# Reading a minibinder interface through its mutations

The starting design is an 82-residue helical minibinder that rests its first and third helices against a Peptidase M15A C-terminal domain-containing protein from Cyanophyceae. All structures and binding effects described here are predicted by computer, not measured in a laboratory.

Target sequence: MIPNGHFSWGEATKDGQRIPANKDISQNIIKVAMALEDVREFLGNKPIKIHSWYRPPSINRAVRGASHSRHLVGDAVDFSISGICPLSVYDRLTPWWKGGLGRSPNFTHLDLRGTRARWNY

Starting design: EEEEEEEEEKRRRSRSARKRLFILLIRIRKMLIIVEDDPEARKEFLKVLEKVKKALNDDDVLPRDADSLLDEFMNVYIEYVQ

A model of the two together, with the target as the first chain:
Amino acid sequence: MIPNGHFSWGEATKDGQRIPANKDISQNIIKVAMALEDVREFLGNKPIKIHSWYRPPSINRAVRGASHSRHLVGDAVDFSISGICPLSVYDRLTPWWKGGLGRSPNFTHLDLRGTRARWNY
Amino acid sequence: EEEEEEEEEKRRRSRSARKRLFILLIRIRKMLIIVEDDPEARKEFLKVLEKVKKALNDDDVLPRDADSLLDEFMNVYIEYVQ
């Protein structure tokens, strides 16, 4: 597990297919894992499903991600929580989370940007 | 009938885990070349390699075994290569 947590490098790297390109990306992945631990505790310690995390440039292009997507540097994650509608997860995190949140019926996007940002997919 | 379906699912999961472990084996062998002049790094990668080889010989290997060994690889990689 990524240290002392509920998230694995497999979840962050698509089972090792997407090895972080440098130490900064690896450190961002660790920071996101820690943020997800806080989210997990805040919302009742329910299982979290990872939909997308680290996206190298080729993968980001293949999914038509934004050219400056924070997934490219490993500091963004798309996730859902067992038993909680993703729209509700977004609503409950909005007053609490200080970085970026994206709203979707299928997942919640969370990132570590230094400013508050909110949007709909 | 239900037991047969469960056994086939177990075999599919084990085959998937084996594919992941084989990819990891290749990555570790490449790392051993990259760190050939670093005895401490080589020692740590060899520990993971032996566990991966052992897991590949286990008919009952599970996805969580592959998850765990990937985590061990990443810890060594971050410590010694990055």
């Amino acid at each position: 597990m990524i240290p002392n947590g509920h998230f694995s490098w497999g979840e962050a790297t698509k089972d090792g297919q997407r090895i972080p390109a440098n130490k900064d990306i690896s450190q961002n992945i660790i920071k996101v894992a820690m943020a997800l631990e806080d989210v997990r505790e805040f919302l009742g310690n329910k299982p979290i499903k990872i939909h997308s995390w680290y996206r190298p440039p080729s993968i980001n292009r293949a999914v038509r991600g934004a050219s400056h997507s924070r997934h490219l540097v490993g500091d963004a994650v798309d996730f859902s929580i067992s038993g909680i509608c993703p729209l509700s997860v977004y609503d409950r995190l909005t007053p609490w989370w200080k970085g970026g949140l994206g709203r979707s019926p299928n997942f919640t996007h969370l990132d570590l940007r230094g400013t508050r940002a909110r949007w709909n997919y | 009938e239900e037991e047969e379906e469960e056994e086939e699912e177990k075999r599919r999961r084990s085959r998937s885990a084996r594919k992941r472990l084989f990819i990891l084996l290749i990555r570790i062998r490449k790392m051993l070349i990259i760190v050939e002049d670093d005895p401490e790094a080589r020692k740590e990668f060899l520990k993971v390699l032996e566990k991966v080889k052992k897991a590949l010989n286990d008919d009952d290997v599970l996805p969580r075994d592959a998850d765990s060994l990937l985590d061990e690889f990443m810890n060594v990689y971050i410590e010694y290569v990055q």

The binder's third helix supplies most of the interface. Its Leu70, Asp71, Met74 and Ile78 gather around target Trp9, while its Tyr77 lies against target Ile19. From the first helix, Arg20 forms a salt bridge with target Asp15, and Arg27 hydrogen-bonds to the backbone of target Gly16. The binder's last residue, Gln82, reaches the stretch around target Asn22.

Each design is compared with its parent, the best design so far. Residues belong to the binder unless marked as the target's.

## 1. Positions 67 and 74

With glutamate in place of Asp67 and histidine in place of Met74, computed binding goes down sharply. No reliable pose emerges, so any explanation is inference. Glutamate keeps a negative charge near target Asp15, while histidine brings a polar ring where flexible methionine fits against target Trp9 and Pro20.

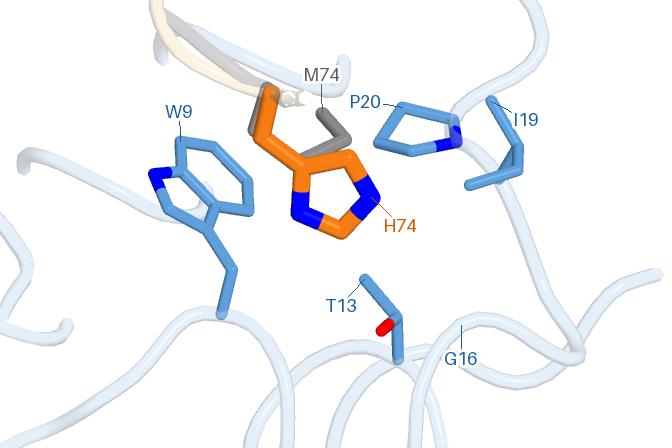
Histidine (orange) in place of Met74 (gray), on the parent's pose, near target Trp9 and Pro20 (blue). Each close-up shows one of several predicted models, with close polar atoms joined by dashes; the text goes by what most predictions agree on, which may be fewer bonds.

## 2. Positions 70 and 78

Serine in place of both Leu70 and Ile78 makes the modelled interface deteriorate badly, leaving the binder's placement uncertain. Both original side chains cover target Trp9, and small, polar serines probably cannot replace that hydrophobic packing.

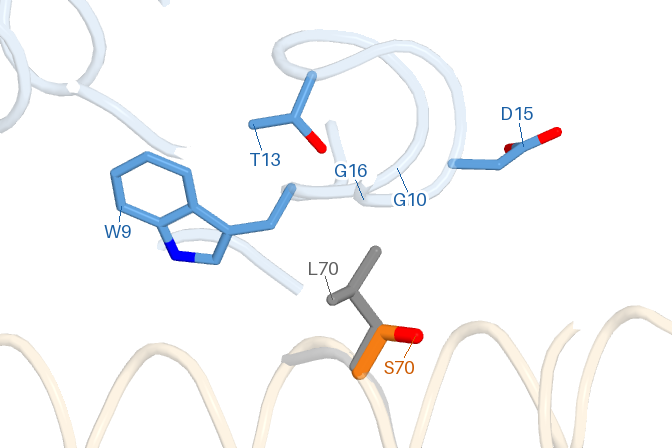
Serine in place of Leu70, on the parent's pose, near target Trp9, Asp15 and Gly16.

## 3. Positions 20, 74 and 82

This design has phenylalanine in place of Arg20, isoleucine in place of Met74 and glycine in place of Gln82. Computed binding falls steeply, with no dependable pose. Phenylalanine cannot form the salt bridge to target Asp15, branched isoleucine may fit target Trp9 poorly, and glycine has no side chain to offer target Ser26.

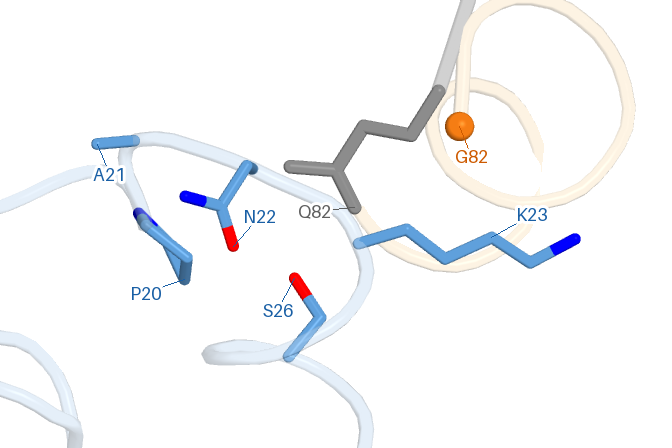
Glycine in place of Gln82, on the parent's pose, near target Asn22, Lys23 and Ser26.

## 4. Positions 20, 67 and 82

Alanine in place of Arg20, asparagine in place of Asp67 and threonine in place of Gln82 bring computed binding down. The salt bridge to target Asp15 disappears, and Thr82 only grazes target Lys23, making none of glutamine's hydrogen bonds. The binder shifts, bringing Phe73 onto target Ile19 but breaking Arg27's bond to target Gly16. Any relief from neutralizing position 67 seems too small to compensate.

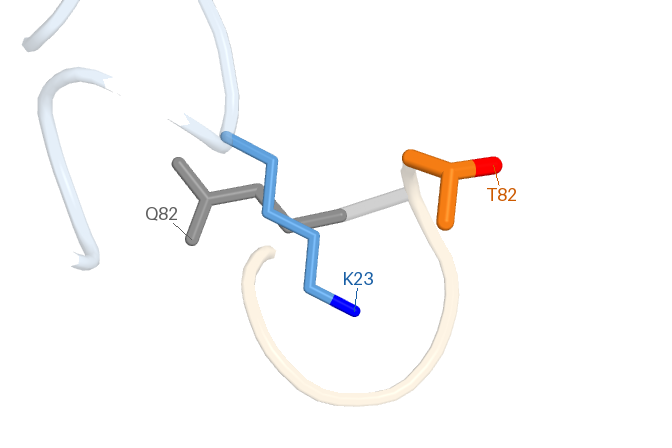
Threonine in place of Gln82 near target Lys23, with the parent laid onto the new pose.

## 5. Positions 70 and 78

With tyrosine in place of Leu70 and valine in place of Ile78, the modelled interface deteriorates. The pose is uncertain, but tyrosine may be too bulky for leucine's seat among target Trp9, Asp15 and Gly16. Valine's own effect cannot be separated here.

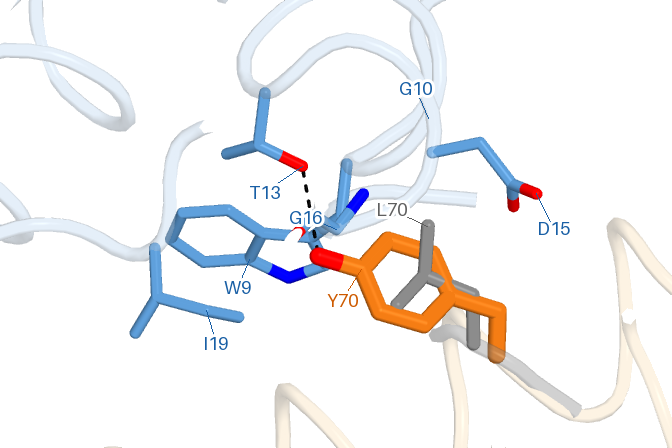
Tyrosine in place of Leu70, near target Trp9, Asp15 and Gly16.

## 6. Positions 75 and 77

Phenylalanine in place of Asn75 and serine in place of Tyr77 send computed binding far down, and no clear docking remains. Asn75 only brushes target Trp9 in the parent, so removing the ring that covers target Ile19 is a plausible cause.

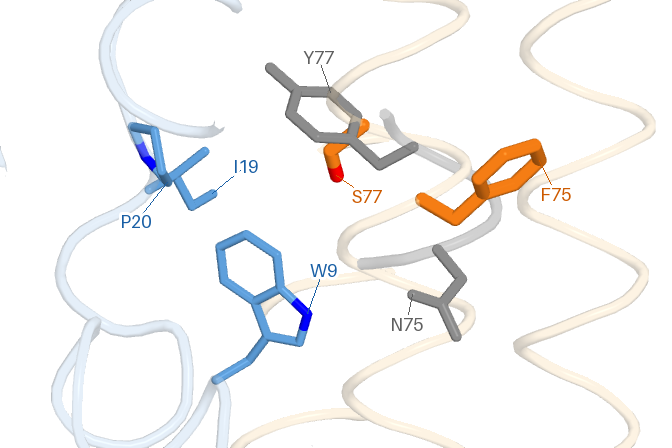
Serine in place of Tyr77 and phenylalanine in place of Asn75, near target Trp9 and Ile19.

## 7. Positions 27 and 82

Given aspartate in place of Arg27 and methionine in place of Gln82, the modelled interface deteriorates severely. The pose is unresolved. Aspartate cannot donate arginine's hydrogen bond to the backbone of target Gly16 and may be repelled by target Asp15, while methionine lacks glutamine's hydrogen-bonding amide.

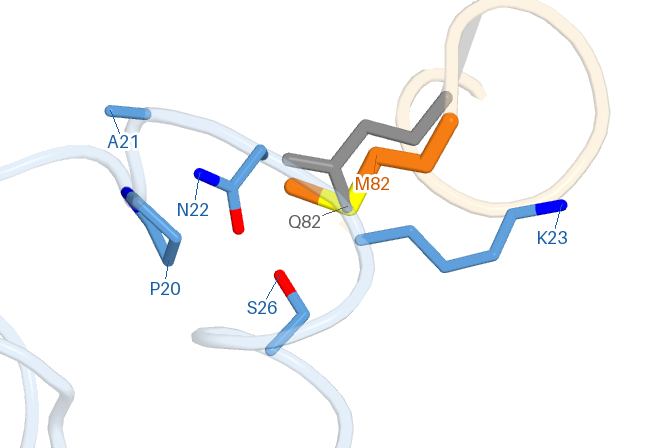
Methionine in place of Gln82, near target Asn22, Lys23 and Ser26.

## 8. Positions 20, 70 and 71

Here the mutations are tyrosine in place of Arg20, histidine in place of Leu70 and methionine in place of Asp71. Computed binding drops heavily, without a trustworthy pose. Likely costs include the salt bridge to target Asp15, leucine's nonpolar packing, and Asp71's hydrogen bonds to the backbone of target Met1 and Trp9.

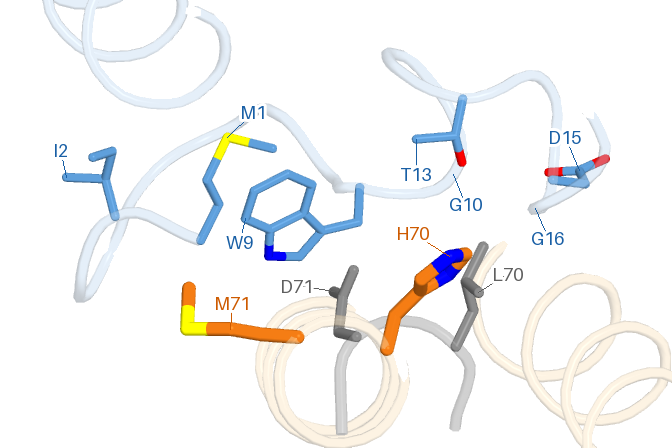
Methionine in place of Asp71 and histidine in place of Leu70, near target Met1, Trp9 and Asp15.

## 9. Positions 71 and 74

Glycine in place of Asp71 and glutamine in place of Met74 make the modelled interface deteriorate greatly, and the binder finds no definite position. Glycine removes the hydrogen-bonding carboxylate and may loosen the helix. Glutamine is about as long as methionine but probably too polar for target Trp9 and Pro20.

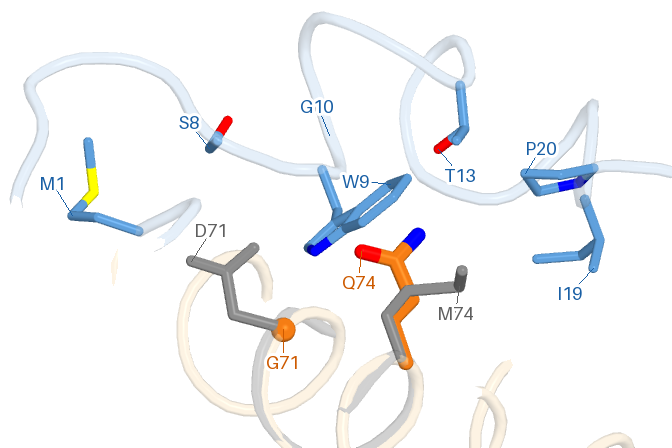
Glycine in place of Asp71 and glutamine in place of Met74, on the parent's pose, near target Met1, Trp9 and Pro20.

## 10. Positions 20 and 70

With glutamine in place of Arg20 and arginine in place of Leu70, computed binding plunges. The new arginine could in principle pair with target Asp15, but no credible pose supports this. Its charge probably sits poorly where leucine covers target Trp9.

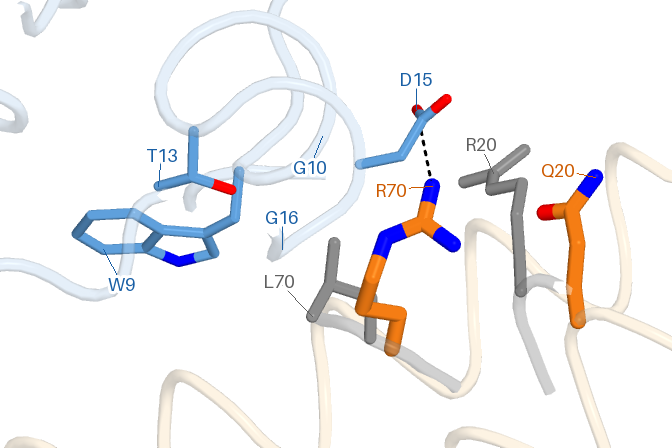
Arginine in place of Leu70 and glutamine in place of Arg20, near target Trp9 and Asp15.

## 11. Positions 71, 73 and 74

This design combines serine in place of Asp71, isoleucine in place of Phe73 and leucine in place of Met74. The modelled interface deteriorates sharply, and the pose is in doubt. Serine may not reach the target backbone as aspartate does, and the other two mutations preserve hydrophobicity but alter shape.

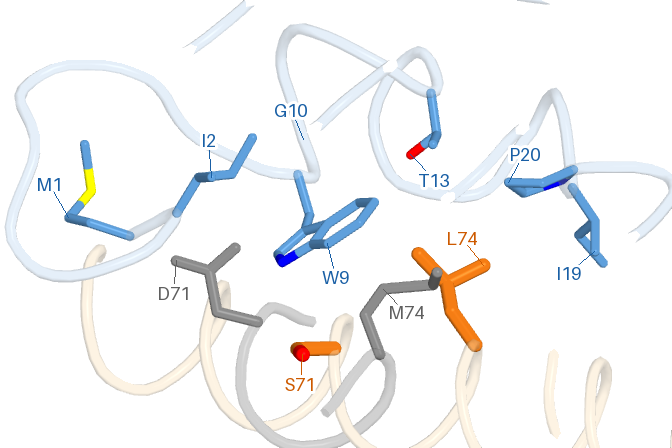
Serine in place of Asp71 and leucine in place of Met74, near target Met1, Trp9 and Pro20.

## 12. Positions 27, 71 and 74

Valine in place of both Arg27 and Asp71, with tryptophan in place of Met74, takes computed binding far down. No convincing pose appears. Valine side chains cannot hydrogen-bond to the target backbone, and tryptophan may overfill the space by target Trp9 and Pro20.

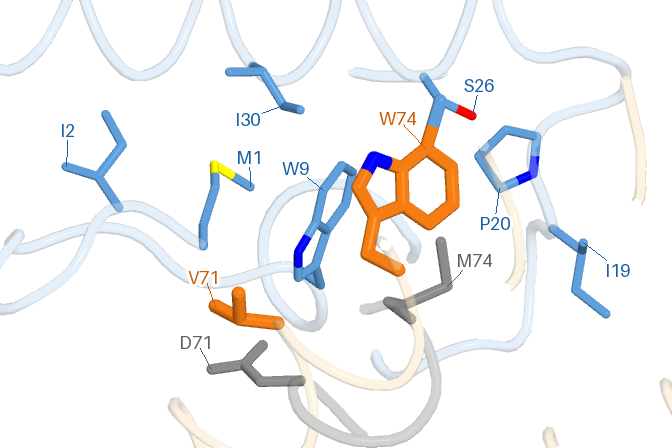
Tryptophan in place of Met74 and valine in place of Asp71, near target Met1, Trp9 and Pro20.

## 13. Positions 70 and 77

With histidine in place of Leu70 and leucine in place of Tyr77, the modelled interface deteriorates badly. The binder cannot be placed reliably. Two patches may suffer together, as a polar ring arrives beside target Trp9 and target Ile19 loses its aromatic partner.

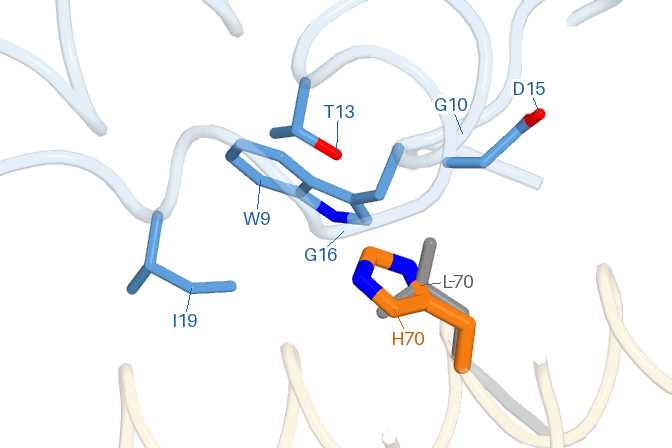
Histidine in place of Leu70, on the parent's pose, near target Trp9, Asp15 and Gly16.

## 14. Positions 41, 57 and 78

This design has glycine in place of Ala41, arginine in place of Asn57 and valine in place of Ile78. Computed binding goes up, and all three mutations pass into the new parent.

Positions 41 and 57, in the second helix, make no lasting target contact. The smaller Val78 still touches target Trp9 and Ser26. Nearby, Met74 gains contact with target Ile19, Asn75 hydrogen-bonds to target Trp9, and Tyr77 bonds to the backbone of target Pro20. Arg20's salt bridge is lost, as are Gln82's bonds to the backbone of target Pro20 and Asn22. Valine may let the helix settle differently, but no single mutation can take the credit.

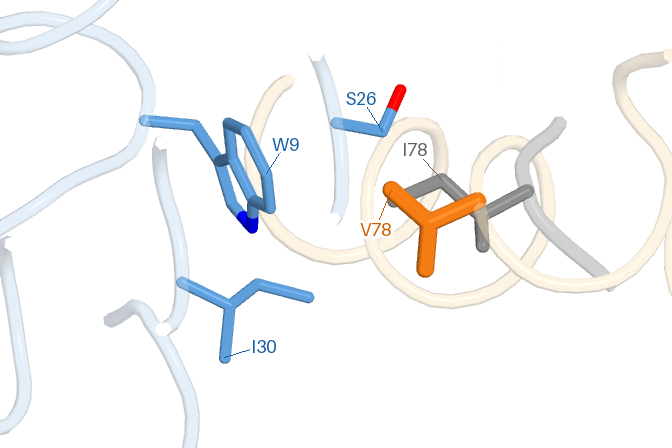
Valine in place of Ile78, near target Trp9, Ser26 and Ile30.

## 15. Positions 5 and 27

Aspartate in place of Glu5 and asparagine in place of Arg27 leave computed binding essentially unchanged, so the parent stays. Position 5 lies outside the interface. Asn27 still meets target Ile19 but lacks arginine's bond to target Gly16. Gains and losses appear to cancel: Arg20's salt bridge returns and Phe73 settles on target Ile19, while Asn75 loses its bond to target Trp9.

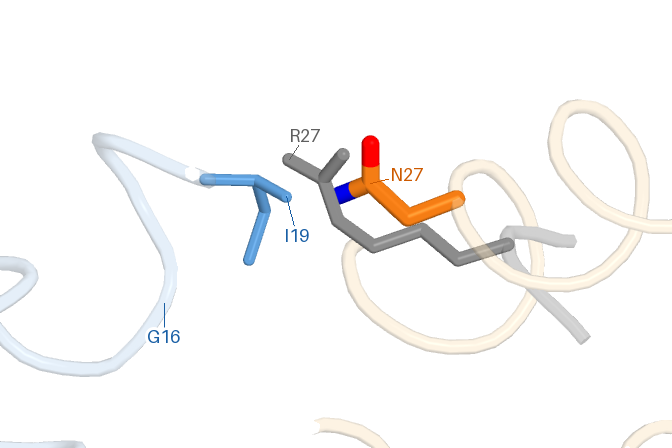
Asparagine in place of Arg27, near target Gly16 and Ile19.

## 16. Positions 19, 53 and 77

With arginine in place of Lys19, aspartate in place of Lys53 and histidine in place of Tyr77, the modelled interface deteriorates greatly. Binder positions 19 and 53 have no steady hold on the target. His77 stays against target Ile19 but lacks tyrosine's hydrogen bond to target Pro20, a loss that may matter even though Arg20 regains its salt bridge.

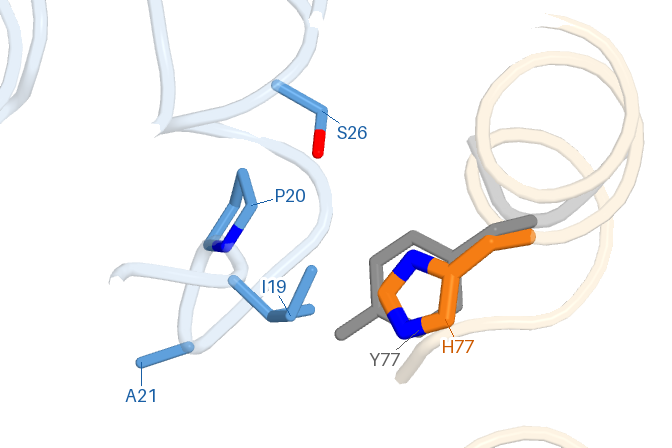
Histidine in place of Tyr77, near target Ile19 and Pro20.

## 17. Positions 19, 50 and 77

Arginine in place of Lys19, alanine in place of Glu50 and histidine in place of Tyr77 drive computed binding steeply down. Position 50 is also off the interface, and His77 again touches target Ile19 without bonding to target Pro20. This design shares both Arg19 and His77 with the previous one, so histidine alone cannot be blamed.

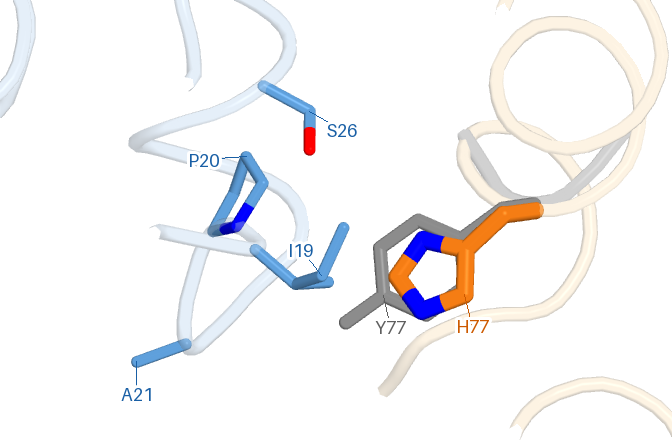
Histidine in place of Tyr77, with target Ile19, Pro20 and Ala21.

## 18. Positions 27 and 77

With asparagine in place of Arg27 and histidine in place of Tyr77, the modelled interface improves, and this design becomes the parent. His77 now lies against target Ile19 and Pro20 and keeps the backbone hydrogen bond to the latter. Asn27 gives up the bond to target Gly16 but stays on target Ile19, joined by Phe73. As in design 15, Arg20's salt bridge returns and Asn75's bond is lost.

Neither mutation brings a gain with its earlier partners. Since both border target Ile19, the shorter Asn27 may give histidine room to sit well, although the absence of Arg19 could also matter.

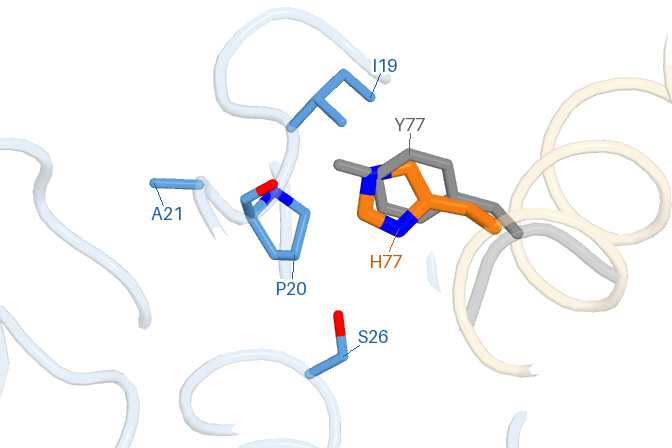
Histidine in place of Tyr77, beside target Ile19, Pro20 and Ser26.

## 19. Positions 74, 81 and 82

Threonine in place of Met74, leucine in place of Val81 and glutamate in place of Gln82 send computed binding far down, leaving no reliable pose. Threonine is probably too short to span target Trp9, Ile19 and Pro20 as methionine does. Any attraction between Glu82 and target Lys23 appears insufficient to compensate.

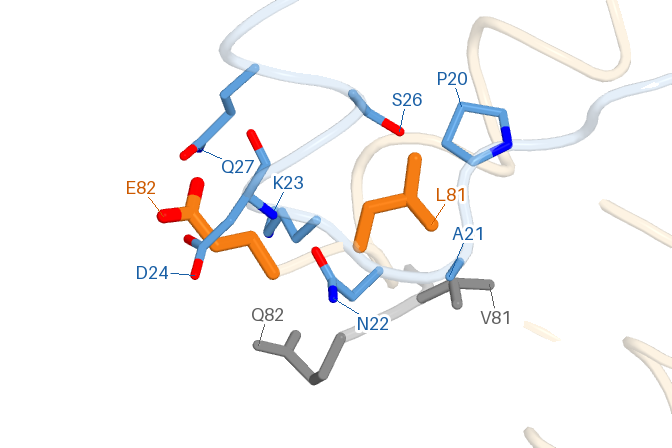
Glutamate in place of Gln82 and leucine in place of Val81, on the parent's pose, near target Asn22 and Lys23.

## What the predictions favor

Design 18 is the best overall, carrying Asn27, Gly41, Arg57, His77 and Val78. Its interface is confidently modelled, and its computed binding is far above that of the start.

Final design: EEEEEEEEEKRRRSRSARKRLFILLINIRKMLIIVEDDPEGRKEFLKVLEKVKKALRDDDVLPRDADSLLDEFMNVHVEYVQ

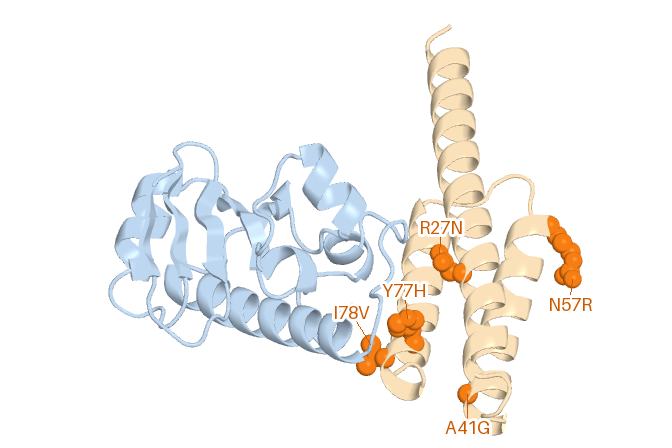
The final complex, with the target pale blue, the binder pale orange and the side chains that differ from the start as orange spheres.

The predictions favor hydrophobic cover for target Trp9: leucine at 70, long, flexible methionine at 74 and compact valine at 78. Beside them, Asp71 supplies hydrogen bonds to the target backbone. Around target Ile19 and Pro20, they favor Phe73 and a ring at 77 that both packs and hydrogen-bonds, either tyrosine or histidine paired with Asn27. At the edges, Arg20 complements target Asp15, though its salt bridge comes and goes, and Gln82 bonds backbone to backbone with target Lys23.

The changes to avoid are polar or bulky side chains at 70, reshaping Met74, removing the carboxylate at 71 and removing the ring at 77. Every design that replaces Arg20 or Gln82 also loses computed binding. Because all these mutations come in combinations, the evidence speaks more firmly about groups of residues than about any one alone.